The target is an endonuclease domain-containing protein from Brevundimonas.

Target sequence: MRAPVLTQKRAKSLRRSMSPPEAAIWLRIRQRVPGRPTFRRQHAIGPFILDFYCASRKLAVEVDGGGHFDQAQAEHDRRRTVWLNGRGVRVVRLLASDVLRDADEAAETIWRHARGDLASEDEVP

Starting binder sequence: SETEKAVKEIIKEFIEEVKNLVKNMIEVVLAMIKEGFSKKDIKDIIEEFGKYFKAIVKYTREQLKEALQ

The predicted pose of the binder on its target:
Amino acid sequence: MRAPVLTQKRAKSLRRSMSPPEAAIWLRIRQRVPGRPTFRRQHAIGPFILDFYCASRKLAVEVDGGGHFDQAQAEHDRRRTVWLNGRGVRVVRLLASDVLRDADEAAETIWRHARGDLASEDEVP
Amino acid sequence: SETEKAVKEIIKEFIEEVKNLVKNMIEVVLAMIKEGFSKKDIKDIIEEFGKYFKAIVKYTREQLKEALQ
Repeated sequence: MRAPVLTQKRAKSLRRSMSPPEAAIWLRIRQRVPGRPTFRRQHAIGPFILDFYCASRKLAVEVDGGGHFDQAQAEHDRRRTVWLNGRGVRVVRLLASDVLRDADEAAETIWRHARGDLASEDEVP
Repeated sequence: SETEKAVKEIIKEFIEEVKNLVKNMIEVVLAMIKEGFSKKDIKDIIEEFGKYFKAIVKYTREQLKEALQ
């Protein structure tokens, strides 16, 4: 689904650069590998701009800047999640500090969610 | 003292956050070079890492001010 013109306008104006945790994730998930779902950067959807979005899996990935040095986490996260869940979009939220601590693990977490994320639930006792 | 313990922990966290930031910057920049990103793109990312460092410093200063009250 394409975002409204106004939201796409905002997406273009905000797409200047990535934060450090976003860059660390993007370099790991942007590769196009056969059989693996693909992600888009700073995808506009409805009134929101998502850090990363995988359309084939309806999976949004958000890097929250709610660490000690980035305090811009307001009601927007809750409102955004409710709106997205109402449209069948799942949301994975990662803390910027966790990403910077171990970006490989952050990317693997994203891949688990994209593959169906609950492959461990498919394991028989 | 309790104040000394709090200040030590704040500084320890600062050092750890800076270490992680520098490690990620090196990894990101080296990967971008290997993948053929432009010099401009690489400079932009380094600038963003610099902004992030300034945010860590600002946060640490506020934590120290609170601990010293």

All structures and all effects on binding described here come from computation, not experiment.

The first design makes the change I45F in the binder's second helix, and the predicted effect is negative. Phenylalanine puts a large, flat ring in place of a branched aliphatic side chain. Neither this variant nor the starting binder can be placed reliably on the target, so there are no contacts to explain the result. The starting binder remains the incumbent, the best design so far and the one on which the next is built.

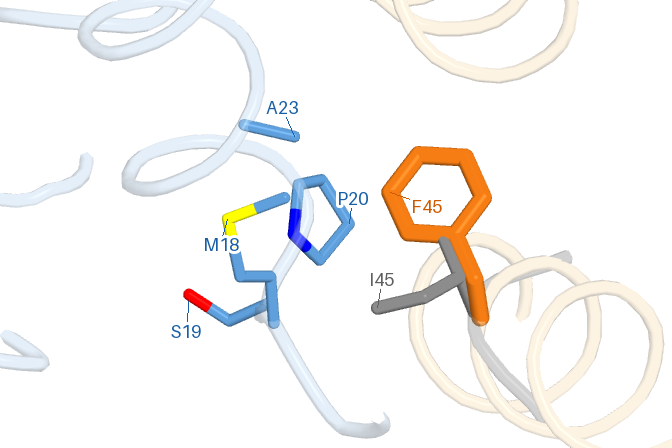
I45F is shown with target Met18, Ser19, Pro20 and Ala23, the old binder overlaid on the new pose, with the old side chain gray, the new one orange and target residues blue. The close-ups each come from a single predicted structure, whose polar contacts are dashed; the text counts only contacts that most of the models share.

I56D, also in the second helix, is disfavored by the calculation. Again the model settles on no dependable binding position. Aspartate is charged and a poor helix former, so substituting it for a hydrophobic residue may unsettle the binder's own fold, though that is an inference from general chemistry alone. The binder keeps Ile56.

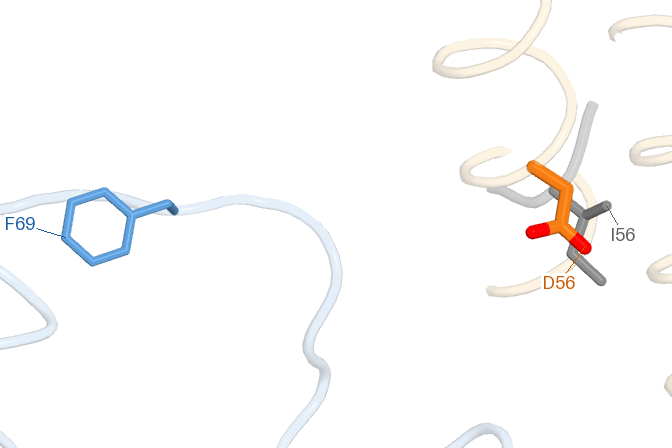
The change I56D is shown with target Phe69.

The next design combines E35D in the first helix with I45M in the second, and it is predicted to bind better. The binder now has a defined position on the target. Its Asp35 forms a salt bridge with target Arg30, while its Met45 lies against target Pro20. Both pairings make chemical sense: a carboxylate complements arginine's positive charge, and flexible, nonpolar methionine can mold itself to a proline ring. Since the changes arrive together, neither can claim the gain alone. Both pass into the new incumbent.

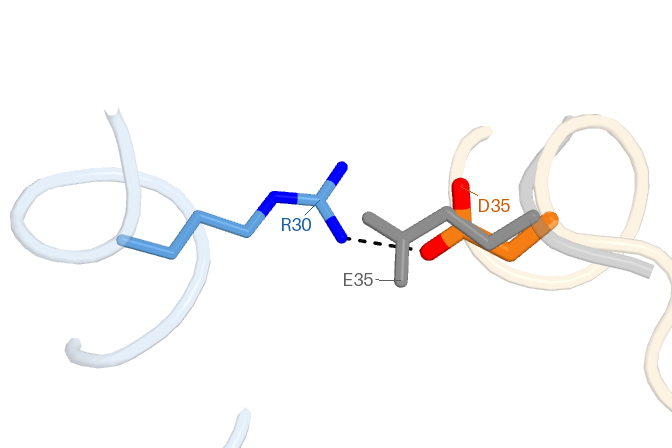
E35D is shown with target Arg30, the old binder overlaid on the new pose.

With N24I in the first helix, the binder is predicted to bind more tightly. Its Asn24 rests against target Leu100 and makes a hydrogen bond to that residue's backbone. Ile24 gives up the hydrogen bond but keeps the packing. A likely reading is that this spot rewards a hydrophobic partner for leucine more than a polar amide, which must shed water to be buried. Ile24 is carried forward.

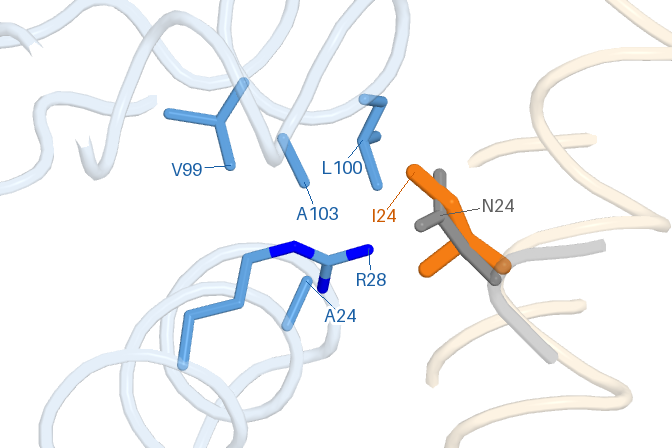
N24I is shown among target Ala24, Arg28, Val99, Leu100 and Ala103.

E17R reverses a charge on the first helix and is superior by the score. Binder Glu17 only grazes target His68 and Arg101, and Arg17 has no persistent contact with the target in this model. The contacts therefore do not account for the gain, nor would simple charge matching suggest it so near a target arginine. Arg17 joins the incumbent.

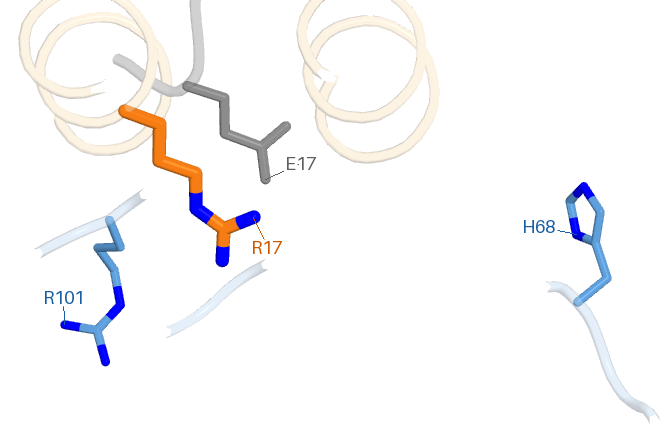
E17R is shown with target His68 and Arg101.

Pairing M45I with Y52W, both in the second helix, gives a design predicted to bind far more weakly. In the incumbent, Met45 lies against target Ser19 and Pro20, whereas the restored isoleucine meets target Met18 instead. Binder Trp52 covers the same target residues as Tyr52: Pro20, Pro21, Ala96 and Leu100. Nearby, binder Glu48 loses its contact with target Pro20, binder Leu21 gains one with it, and binder Ile24 reaches target Ala24.

These shifts suggest that the interface has been reseated less favorably, despite the added contacts. The bulkier indole, the stiffer branched isoleucine or both could be responsible. The incumbent keeps Met45 and Tyr52.

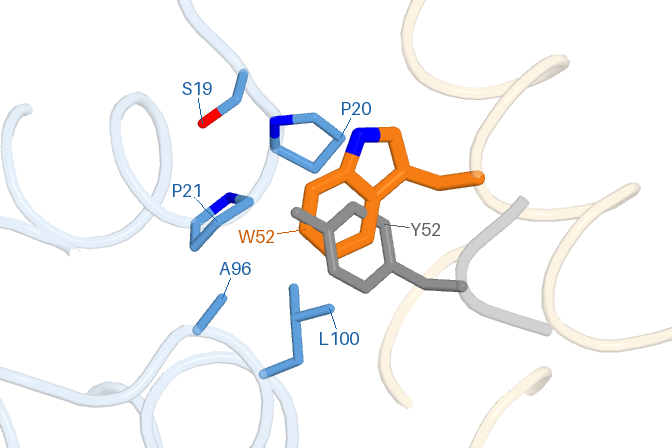
Y52W is shown with target Ser19, Pro20, Pro21, Ala96 and Leu100.

For I24A, the predicted effect is negative. The incumbent's Ile24 nestles against target Leu100 and Ala103, but alanine's methyl group scarcely reaches the leucine and loses the other contact. Taken with the asparagine comparison, this suggests that binder position 24 needs both nonpolar character and enough bulk to fill the space. Ile24 stays.

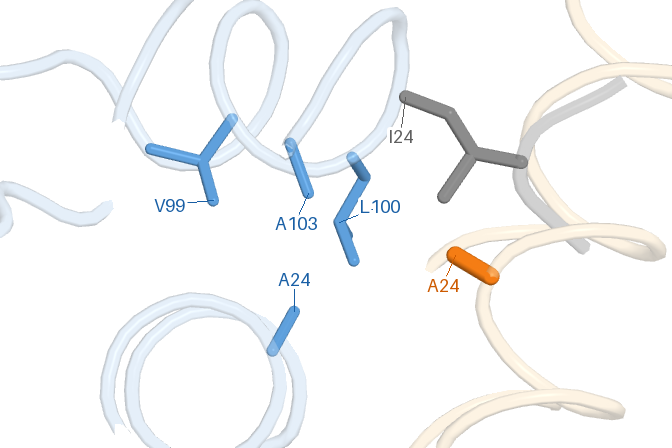
I24A is shown with target Ala24, Val99, Leu100 and Ala103.

L21Y, in the first helix, leaves predicted binding about the same. Binder Leu21 sits against target Leu100, while the tyrosine only brushes it. Loosening this contact has no clear cost, so position 21 seems less demanding than position 24, although both face the same target leucine. With no advantage to the change, the incumbent retains Leu21.

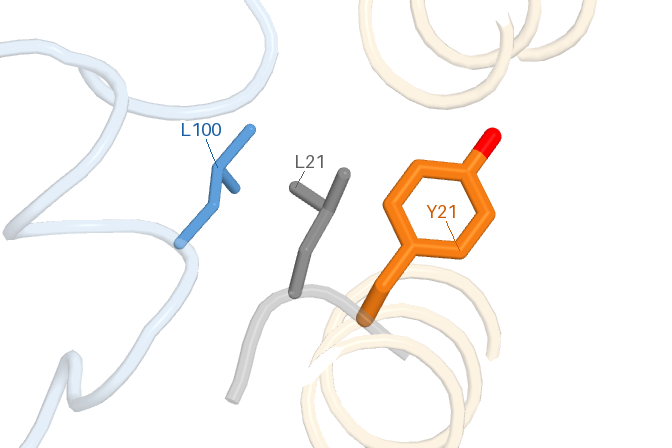
L21Y is shown beside target Leu100.

A design with E13G in the first helix and F49V in the second is roughly level with the incumbent by the score. Binder Glu13 makes only glancing contact with target Arg101, and glycine makes no lasting contact. Binder Val49 still meets target Pro20 as Phe49 does, and binder Ile24 picks up a contact with target Ala24. A smaller hydrophobic side chain may thus be enough at position 49, although paired changes can mask each other. Neither is kept.

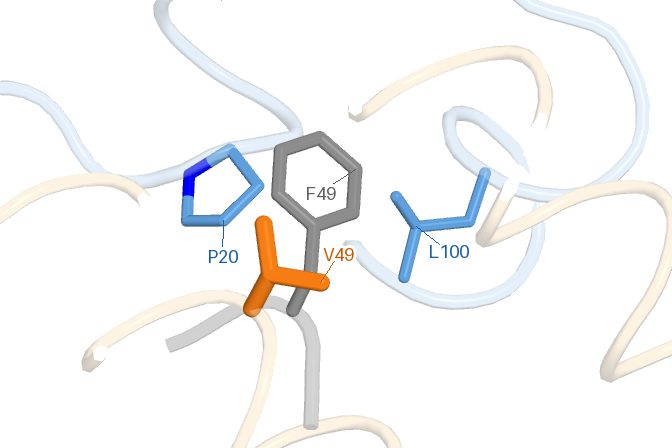
F49V is shown with target Pro20 and Leu100.

N20S and E66K together are favored by the calculation. In the first helix, binder Asn20 leans on target Arg101 and hydrogen-bonds to its backbone. Ser20 preserves both interactions and adds a hydrogen bond to the backbone of target Leu100. Binder Glu13 also gains a salt bridge with target Arg101. Position 66, in the binder's second helix, has no stable target contact as either glutamate or lysine.

The small hydroxyl side chain may fit this stretch of backbone better than the longer amide. That is the explanation the contacts offer, but an indirect contribution from E66K cannot be excluded. Both changes enter the incumbent.

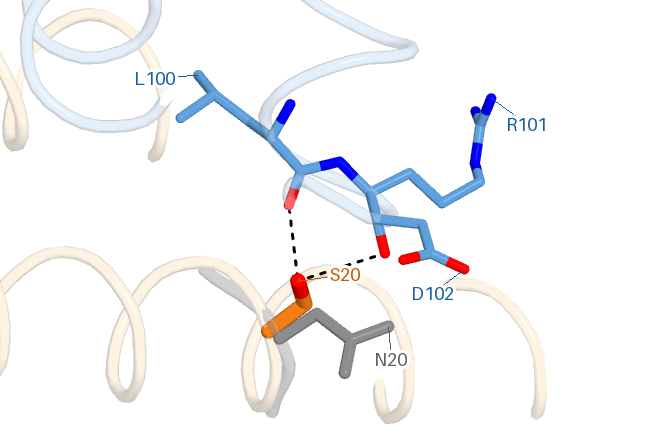
N20S is shown with target Leu100, Arg101 and Asp102.

Combining E13D with K58E has an essentially neutral predicted effect. Aspartate is one methylene shorter than glutamate, and binder Asp13 no longer makes the salt bridge to target Arg101. Position 58 in the binder's second helix does not engage the target with either charge. Unless the two changes offset each other, that salt bridge appears to contribute little, as is common for ion pairs exposed to water. The incumbent stands.

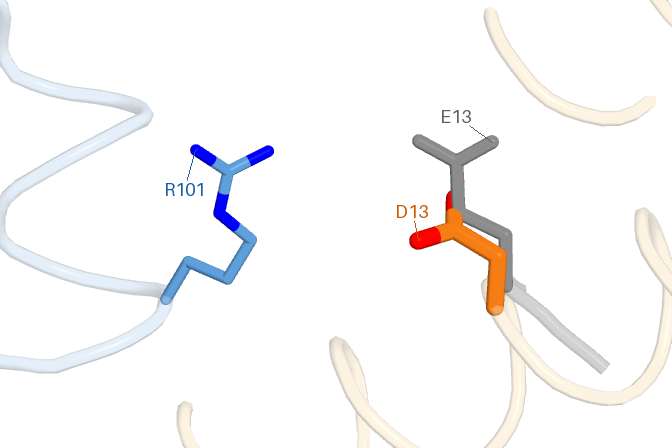
E13D is shown with target Arg101.

The design carrying E13N and V28L, both in the first helix, is predicted to bind much worse. Binder Asn13 loses the salt bridge to target Arg101, while binder Leu28 contacts target Ala23 and Leu27 just as Val28 does. Because the previous design loses the same bridge at no apparent cost, suspicion falls on position 28, where the longer leucine may crowd a close fit against the target helix. V28L is not tested alone, however, so this remains an inference. Both changes are discarded.

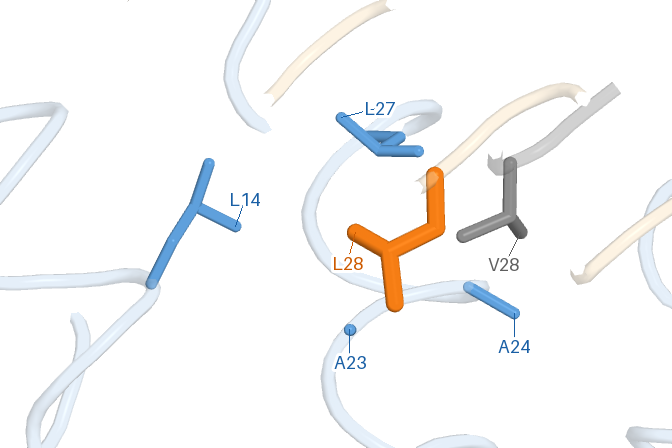
V28L is shown with target Leu14, Ala23, Ala24 and Leu27.

E27D in the first helix, made along with Y52F in the second, is inferior by the score. Binder Asp27 keeps the salt bridge that Glu27 forms with target Arg28, though with a shorter reach. Binder Phe52 still covers target Pro20, Pro21 and Leu100 but, lacking tyrosine's hydroxyl, no longer touches target Ala96. The cost could come from that lost contact, from poorer salt bridge geometry or from both. Glu27 and Tyr52 remain in the incumbent.

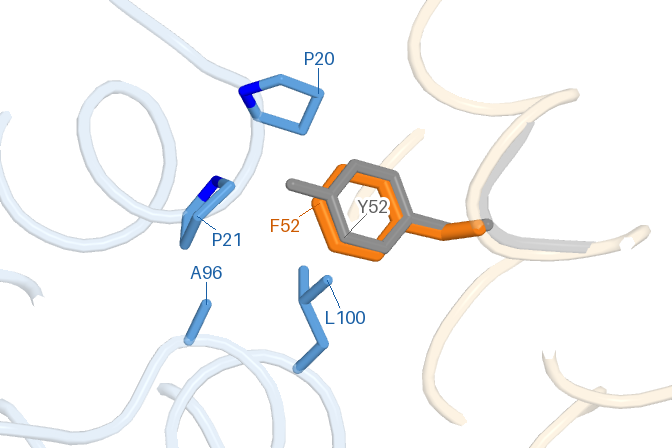
Y52F is shown with target Pro20, Pro21, Ala96 and Leu100, the old binder overlaid on the new pose.

K54E reverses a charge on the second helix and is neither favored nor disfavored by the calculation. Neither lysine nor glutamate makes a sustained contact with the target here, which is consistent with the flat result. The binder keeps Lys54.

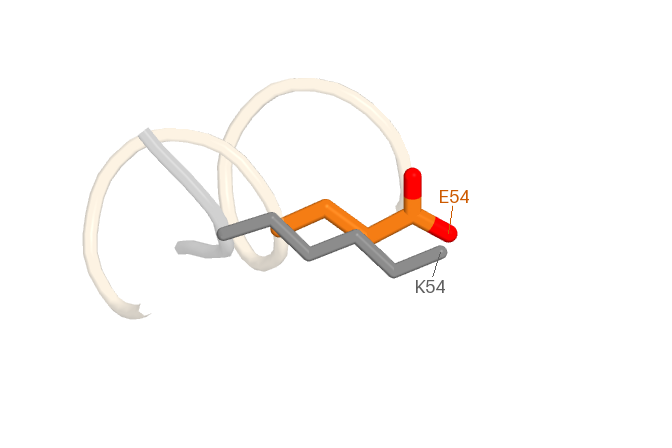
K54E is shown with no target residue near enough to draw.

After E16D, in the first helix, predicted binding is practically unchanged. The side chain shortens but keeps its negative charge, and it has no steady partner on the target in either form. The change is not adopted.

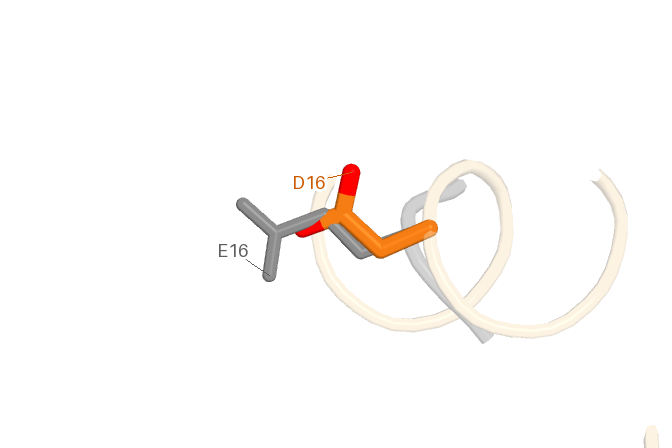
E16D is shown on the binder, with no target residue close enough to include.

A55G and R61I, both in the second helix, yield a design predicted to bind about as well as the incumbent. Neither position holds a contact with the target before or after. Glycine generally weakens helices, and an exposed isoleucine can reduce solubility, but no such penalty is evident in this comparison. The incumbent is retained.

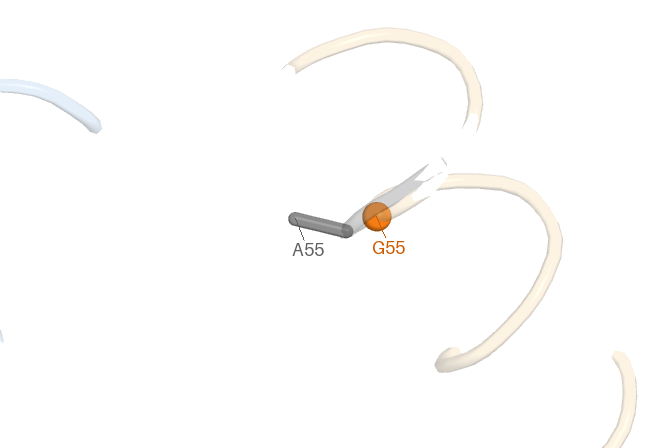
A55G is shown without target residues, as none lies close enough.

The best design overall is the incumbent established by N20S and E66K. It carries E17R, N20S, N24I, E35D, I45M and E66K, is predicted to bind far better than the starting binder, and has a confidently modelled interface.

Final binder sequence: SETEKAVKEIIKEFIERVKSLVKIMIEVVLAMIKDGFSKKDIKDMIEEFGKYFKAIVKYTREQLKKALQ

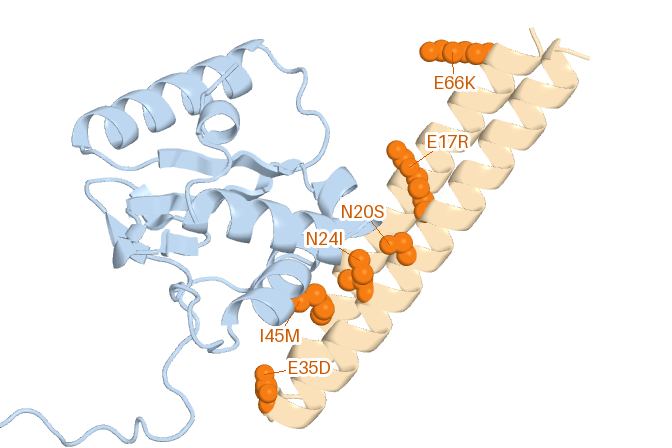
The whole final complex is shown with the target pale blue, the binder pale orange and the side chains that differ from the start as orange spheres.

The predictions favor a binder whose two helices cover the target's nonpolar surface around Pro20 and Leu100 with closely fitted side chains. On the first helix, the clearest preference is at position 24, where isoleucine against target Leu100 and Ala103 outperforms both polar asparagine and small alanine. Binder Val28 meets target Ala23 and Leu27, and binder Ala31 adds to the contact with that leucine. On the second helix, binder Tyr52 spans target Pro20, Pro21, Ala96 and Leu100, while binder Met45, Glu48 and Phe49 gather around target Pro20. Flexible methionine is the best-supported choice at binder position 45, though the evidence for it comes from paired changes. Binder positions 21 and 49 appear more tolerant of other hydrophobic or aromatic side chains.

Around this core, the favored design places a small hydrogen-bonding residue, Ser20, against the backbone of target Leu100 and Arg101. It also pairs acids with target arginines: binder Glu27 with Arg28, Asp35 with Arg30, and Glu13 with Arg101, the last apparently dispensable. Binder Arg17 is preferred to glutamate and ends up against target Arg101 despite their like charges, a preference the contacts leave unexplained.

The calculations argue against shrinking binder position 24 or making it polar, and against I45F and I56D in the starting binder. They also counsel caution about enlarging binder Val28, replacing Tyr52 with another aromatic residue, shortening Glu27 or returning Met45 to isoleucine, each of which belongs to a disfavored pair. The changes tried away from the interface at binder positions 16, 54, 55, 58 and 61 bring no predicted gain.